Designing a minibinder against a RelE/ParE family protein

The target is a RelE/ParE family plasmid stabilization system protein from Bacillota.

Target sequence: MFSLKLSSPSKEYFENLKTYLLAKFGEKVKKEVLAREEEKLDNLKSFPYLGIKAAKFSELLNGYYVLIDKYEYIFYRVDKKEKIIYIELILSTKEDLIQKIQNYFH

Starting minibinder: MKEERLRELEEKFATVTGNPLFASQLEMMIDLGDYENAIKFLREAAKMGPRAREVAEALIEILEEALEEQ

The structures and binding effects described here are computed predictions, not experimental measurements.

How does a design with the binder's Leu32 changed to Glu, Asp34 to Tyr and Glu44 to Pro stack up against its parent, the starting sequence? It falls behind in predicted binding, with no reliable placement on the target. In the parent, Leu32 touches target Ile52, Asp34 lies against target Lys53 and Lys56, and Glu44 meets target Phe47. Proline may disturb the third helix, but the changes cannot be judged separately.

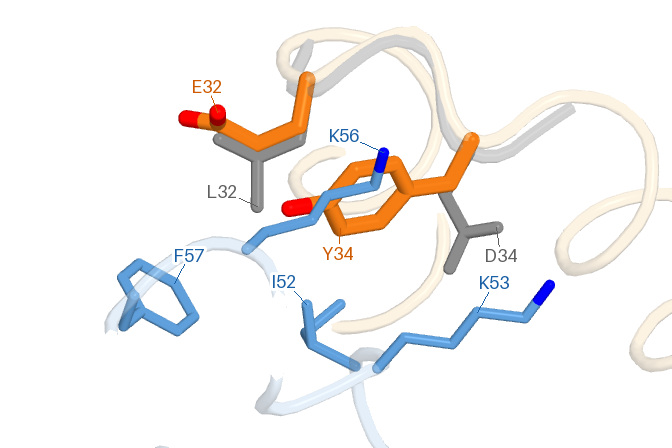
Leu32 to Glu and Asp34 to Tyr, overlaid on the parent's pose near target Ile52, Lys53, Lys56 and Phe57, with old side chains gray, new ones orange and target residues blue. In every panel, a dashed line is a polar contact in that particular model; the text follows the consensus of the predictions, so the two can differ.

Does Met29 to Lys, in the second helix, give a stronger binder? Yes, the prediction is stronger, and this design becomes the parent. Methionine rests against target Leu50 and Ile52. Lysine hydrogen bonds to the backbone of target Tyr49, Leu50 and Gly51, while binder Asn37 gives up its bonds to that loop. The lysine's charged tip probably suits the loop's exposed carbonyl oxygens.

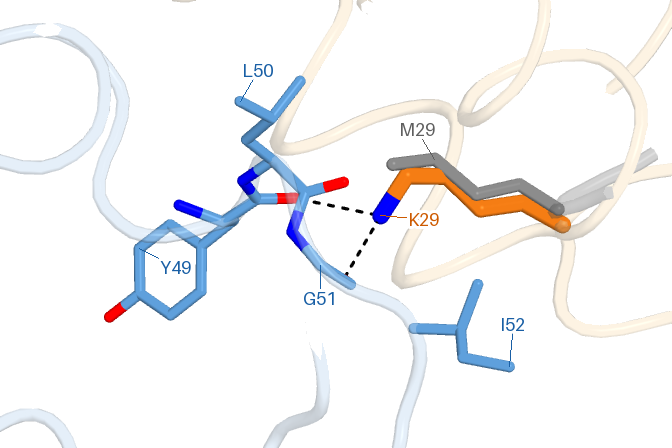
Met29 to Lys beside target Tyr49, Leu50, Gly51 and Ile52.

True or false: Leu32 to Ile with Phe41 to Tyr weakens binding. True, by a large predicted margin, and the model cannot settle on a bound position. In the parent, Leu32 contacts target Lys56, and Phe41 sits against target Phe47, Tyr49 and Leu50. A hydroxyl may fit poorly in that greasy patch, though the branched isoleucine could also be responsible.

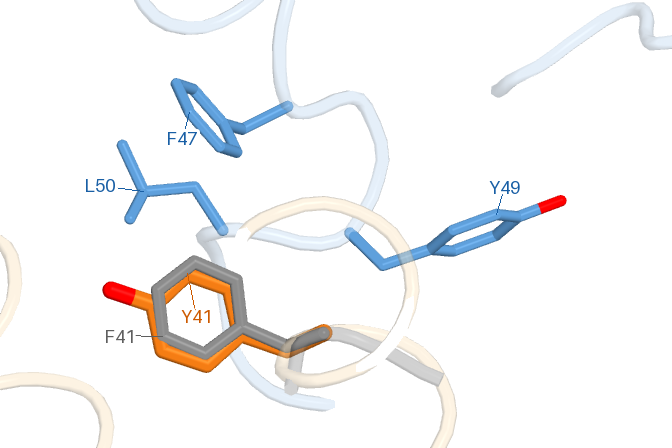
Phe41 to Tyr beside target Phe47, Tyr49 and Leu50.

Should we expect Gln25 to Asp to leave binding intact or change it? Expect a change, much for the worse, with no dependable modelled complex. From the second helix, glutamine touches target Leu50 and Leu67 and hydrogen bonds to the backbone of target Ile68. Aspartate probably fares badly because it brings a negative charge among leucines and cannot donate a hydrogen bond.

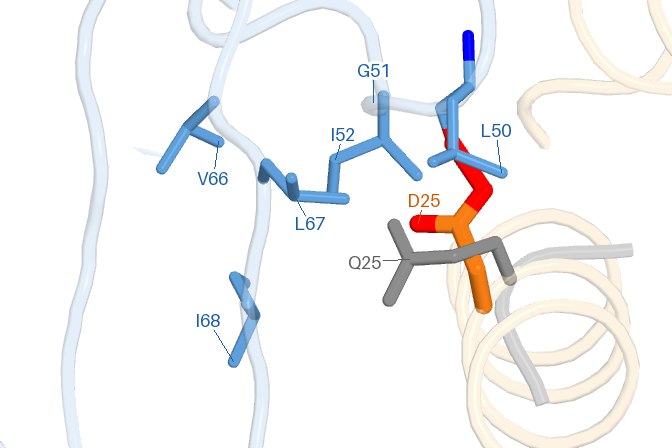
Gln25 to Asp near target Leu50, Leu67 and Ile68.

Is Leu21 to Tyr a neutral change? No, it is predicted to be detrimental. Leucine, in the second helix, touches target Leu67, and tyrosine extends this to target Lys40, Leu50 and Asp69. However, binder Asp34 loses its salt bridge to target Lys53, and Phe41 leaves target Tyr49. The bulkier ring may shift the binder at the expense of contacts elsewhere.

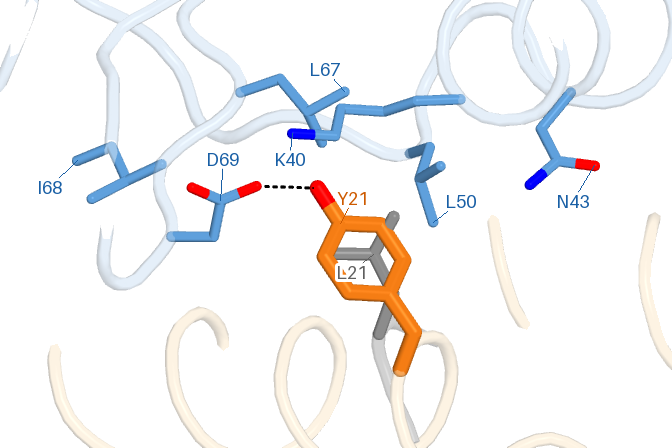
Leu21 to Tyr among target Lys40, Leu50, Leu67 and Asp69.

Suppose Gln25 to Asn and Leu59 to Met are both present. Is this a poorer binder? No, it is modelled as a better one and becomes the parent. Asparagine keeps the contact with target Leu50 and the bond to the target Ile68 backbone, but leaves target Leu67. Position 59, in the fourth helix, has no lasting target contact either way. The contacts do not explain the gain, though the contrast with aspartate suggests that position 25 prefers a neutral amide.

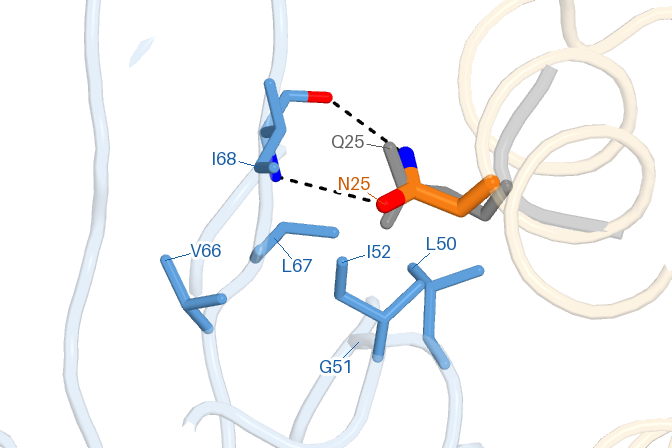
Gln25 to Asn near target Leu50, Leu67 and Ile68.

Where does Phe41 to Leu stand against the parent? Far behind in predicted binding, with no trustworthy docked arrangement. Phenylalanine reaches from the third helix to target Phe47, Tyr49 and Leu50. Leucine is also hydrophobic, so the size and flat face of the ring probably matter.

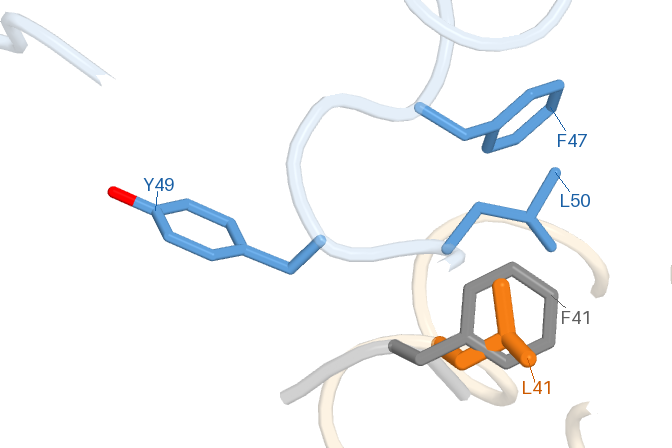
Phe41 to Leu beside target Phe47, Tyr49 and Leu50.

Do Phe22 to Leu, Asn37 to Thr and Ile39 to Val together make a stronger binder? Yes, in the prediction, and all three are carried forward. Position 22 keeps target Phe47 but leaves target Asn43 and Leu50. Thr37 settles against target Tyr49 and Tyr65, which asparagine only grazed, while position 39 still has no persistent target contact. Binder Asn19 gains a hydrogen bond to target Asn43, and Leu21 moves from target Leu67 to target Lys40 and Asn43. Asn25 loses its backbone bond and Asp34 its salt bridge. No single change can claim the gain.

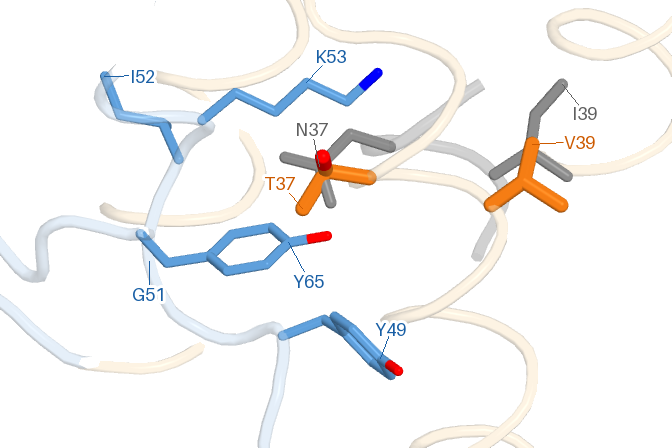
Asn37 to Thr and Ile39 to Val, with target Tyr49, Lys53 and Tyr65.

True or false: Thr37 to Asp makes a weaker binder. True, the model rates it weaker. Position 37 exchanges target Tyr49 and Tyr65 for target Lys53. Binder Asn25 regains its backbone bond, but Met28 leaves target Ile52, and Leu32 and Asp34 lose hydrogen bonds. Threonine's small, partly nonpolar side chain seems to suit the tyrosines better than a carboxylate does.

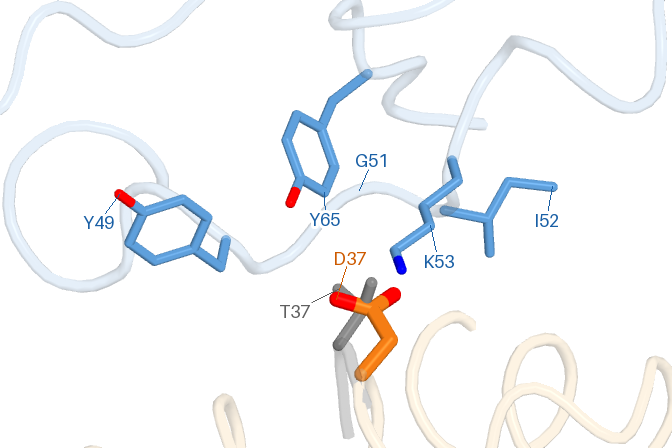
Thr37 to Asp near target Tyr49, Lys53 and Tyr65.

Should Asn19 to Ser, Asn25 to Glu and Phe41 to Ile leave binding intact or alter it? They are predicted to make it far worse, leaving the binder's position uncertain. The original residues contact target Asn43, Leu50 and the Phe47 patch, respectively. An acid at 25 and a ringless residue at 41 echo earlier losses, but the blame cannot be divided here.

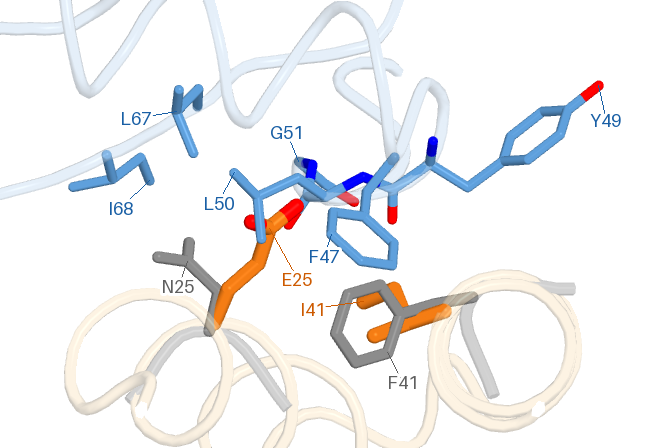
Asn25 to Glu and Phe41 to Ile, overlaid on the parent's pose near target Phe47, Tyr49, Leu50 and Ile68.

Is the binder's Lys40 to Ile neutral for binding? Yes, about neutral in the model, and the parent stays. Both residues lean from the third helix onto target Tyr49, and binder Asn25 recovers its bond to the target Ile68 backbone. The tyrosine contact apparently needs only a stretch of hydrocarbon, which either side chain supplies.

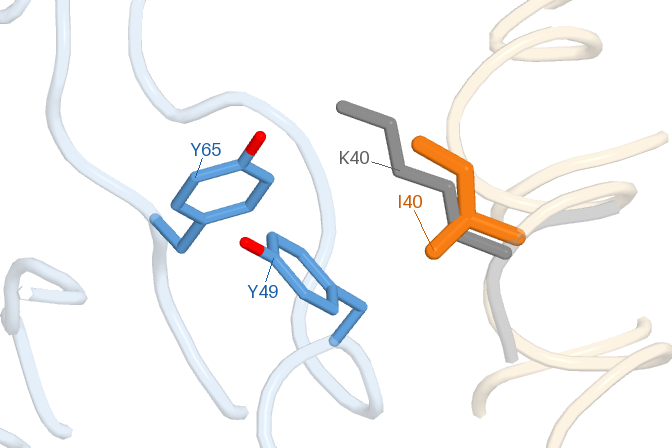
Binder Lys40 to Ile beside target Tyr49 and Tyr65.

Suppose we change Ala45 to Leu and Met48 to Phe. Does the binder become poorer? Yes, its predicted binding declines. Leucine reaches target Phe47, which alanine only brushes, and phenylalanine touches the same ring that methionine does. The contacts show no clear cause, though the added bulk may crowd this part of the third helix.

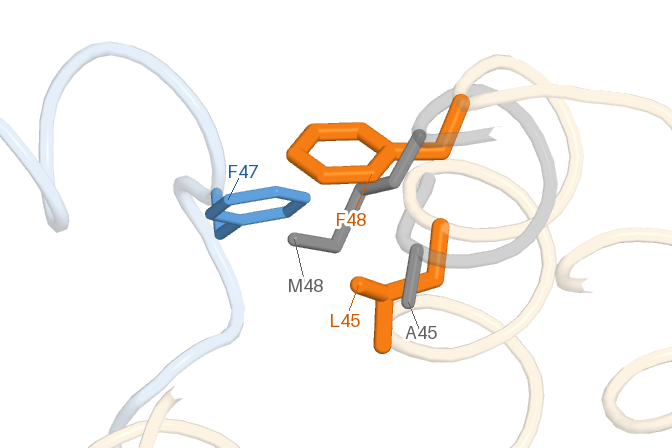
Ala45 to Leu and Met48 to Phe around target Phe47.

How does Leu32 to Phe compare with the parent? It comes out ahead in predicted binding and becomes the new parent. Leucine, in the second helix, touches target Lys56 and hydrogen bonds to it through its own backbone. Phenylalanine gives up that bond but spans target Ile52 and Lys56. The broader ring probably covers both the isoleucine and the lysine's hydrocarbon stem.

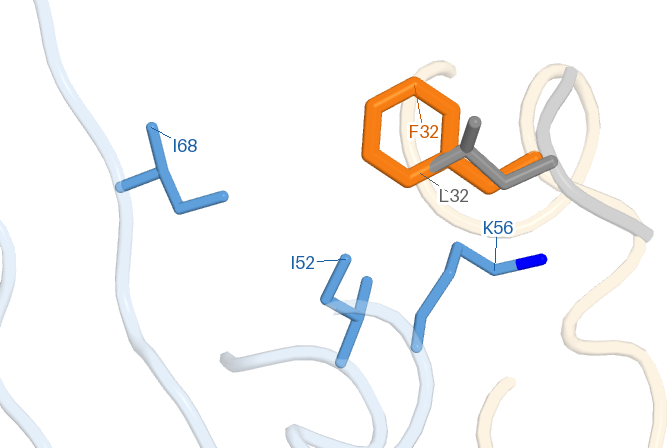
Leu32 to Phe near target Ile52, Lys56 and Ile68.

Is the Met28 to Leu design a stronger binder? No, it is computed to be weaker. Methionine bridges target Ile52 and Ile68 from the second helix, whereas leucine reaches only Ile68. Binder Leu22 picks up target Leu50, but methionine's longer, flexible chain appears to be worth more.

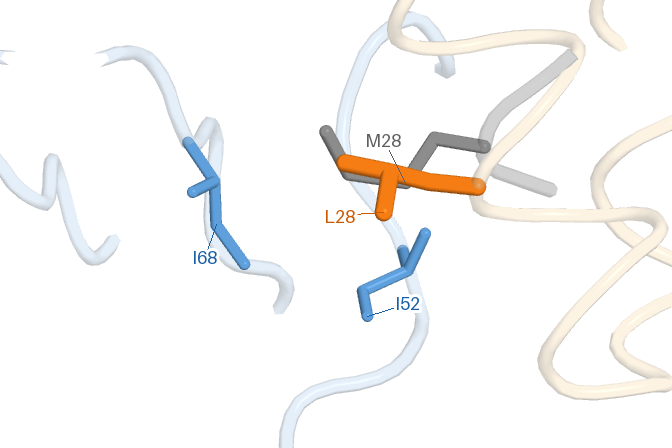
Met28 to Leu beside target Ile52 and Ile68.

True or false: Glu44 to Leu weakens binding. False, predicted binding hardly moves, and the parent is kept. Both side chains lie against target Phe47, which suggests that this contact does not depend on the charge.

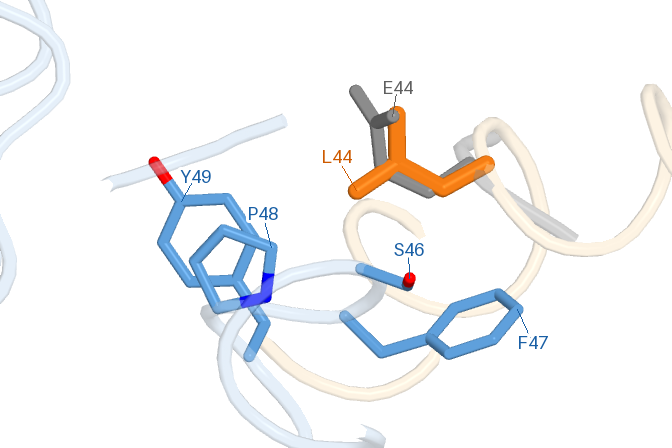
Glu44 to Leu near target Ser46, Phe47, Pro48 and Tyr49.

Should we expect Asp34 to Val to preserve binding or change it? Expect a large change for the worse, with no convincing bound structure. From the loop between the second and third helices, aspartate lies against target Lys53 and hydrogen bonds to its backbone. Valine's side chain cannot form such a bond, and its branching may also strain the turn.

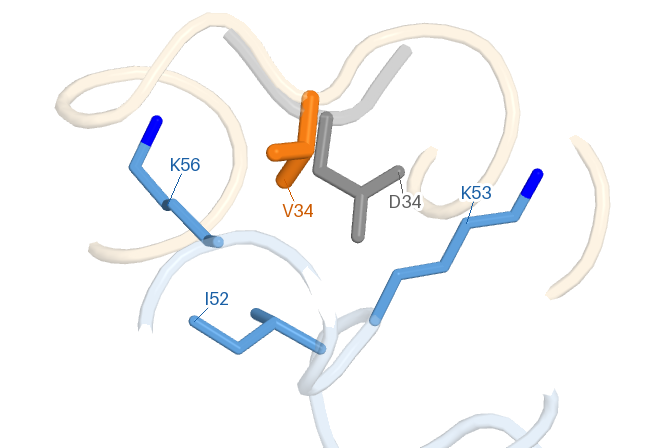
Asp34 to Val near target Ile52, Lys53 and Lys56.

Is Asn19 to Arg together with Glu44 to Leu neutral? No, the pair is predicted to be highly detrimental, and the binder finds no definite position. In the parent, Asn19 hydrogen bonds to target Asn43 and Glu44 touches target Phe47. Since Leu44 alone makes little difference, suspicion falls on the arginine.

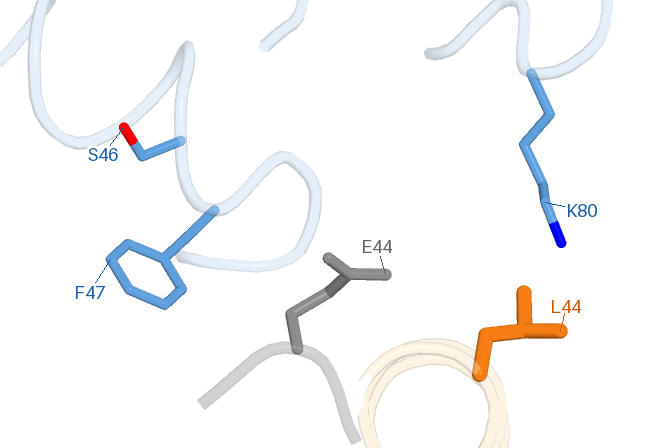
Glu44 to Leu, overlaid on the parent's pose near target Ser46, Phe47 and Lys80.

Suppose the binder carries Leu21 to Arg, Glu36 to Leu and Lys40 to Arg. Is it poorer? Yes, the model finds it poorer. Arg21 keeps leucine's contacts and hydrogen bonds to target Asn43, but brings its positive charge close to target Lys40, and binder Asn19 loses its bond. Leu36 gives up the salt bridge to target Lys53. Arg40 stays on target Tyr49 and adds a bond to target Tyr65. Together, the charge changes may outweigh the new hydrogen bonds.

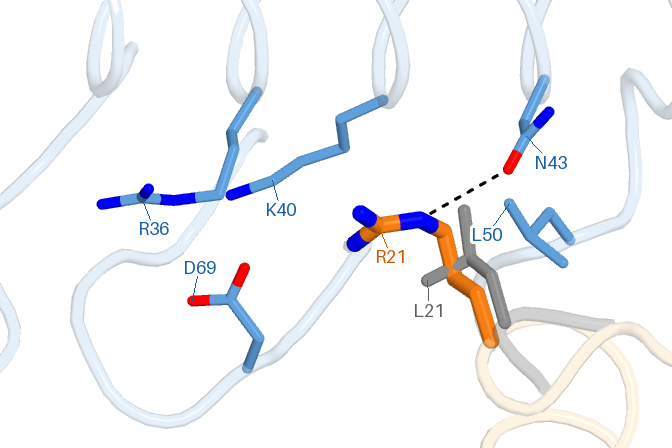
Leu21 to Arg near target Arg36, Lys40, Asn43 and Leu50.

How does Asn19 to Arg alone stack up against the parent? Far behind in predicted binding, with no secure placement, so arginine is enough to account for the loss seen with Leu44. Asparagine, in the loop before the second helix, hydrogen bonds to target Asn43. A long, charged side chain probably cannot reproduce that close pairing.

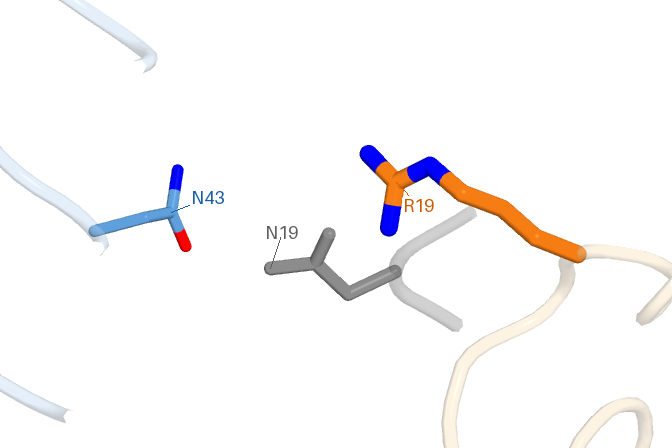
Asn19 to Arg, overlaid on the parent's pose beside target Asn43.

The best design overall is the one that adds Phe32, and it also carries Leu22, Asn25, Lys29, Thr37, Val39 and Met59. Its interface is modelled with confidence, and its predicted binding is far better than the starting design's.

Final minibinder: MKEERLRELEEKFATVTGNPLLASNLEMKIDFGDYETAVKFLREAAKMGPRAREVAEAMIEILEEALEEQ

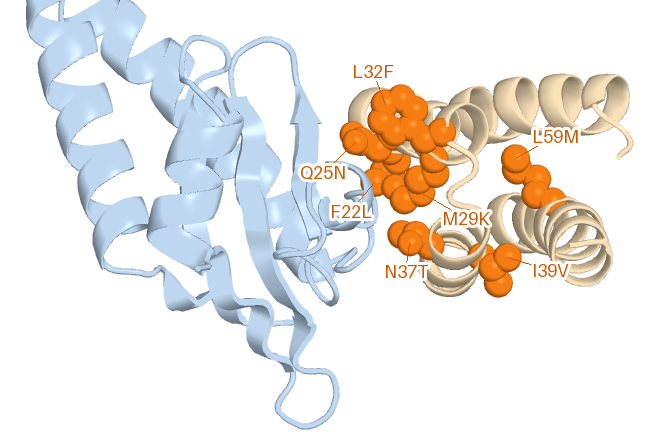
The final complex, with the target pale blue, the binder pale orange and side chains that differ from the start as orange spheres.

What does this target want from a binder? The predictions favor an interface centered on the target's loop from Phe47 to Lys53. The binder should offer Phe41 to target Phe47, Tyr49 and Leu50, Lys29 to the loop's backbone, and Met28 and Phe32 to target Ile52. Around these, they favor Asn19 against target Asn43, leucine at 21, a neutral amide at 25, threonine at 37 beside the target's tyrosines, and Asp34 and probably Glu36 facing target Lys53. Binder positions 40 and 44 tolerate isoleucine and leucine, respectively, without gain.

The predictions disfavor acids at 25 or 37, arginine at 19, tyrosine at 21, leucine at 28, valine at 34 and losing the ring at 41. With less certainty, they also argue against positive charge near target Lys40 and extra bulk around target Phe47.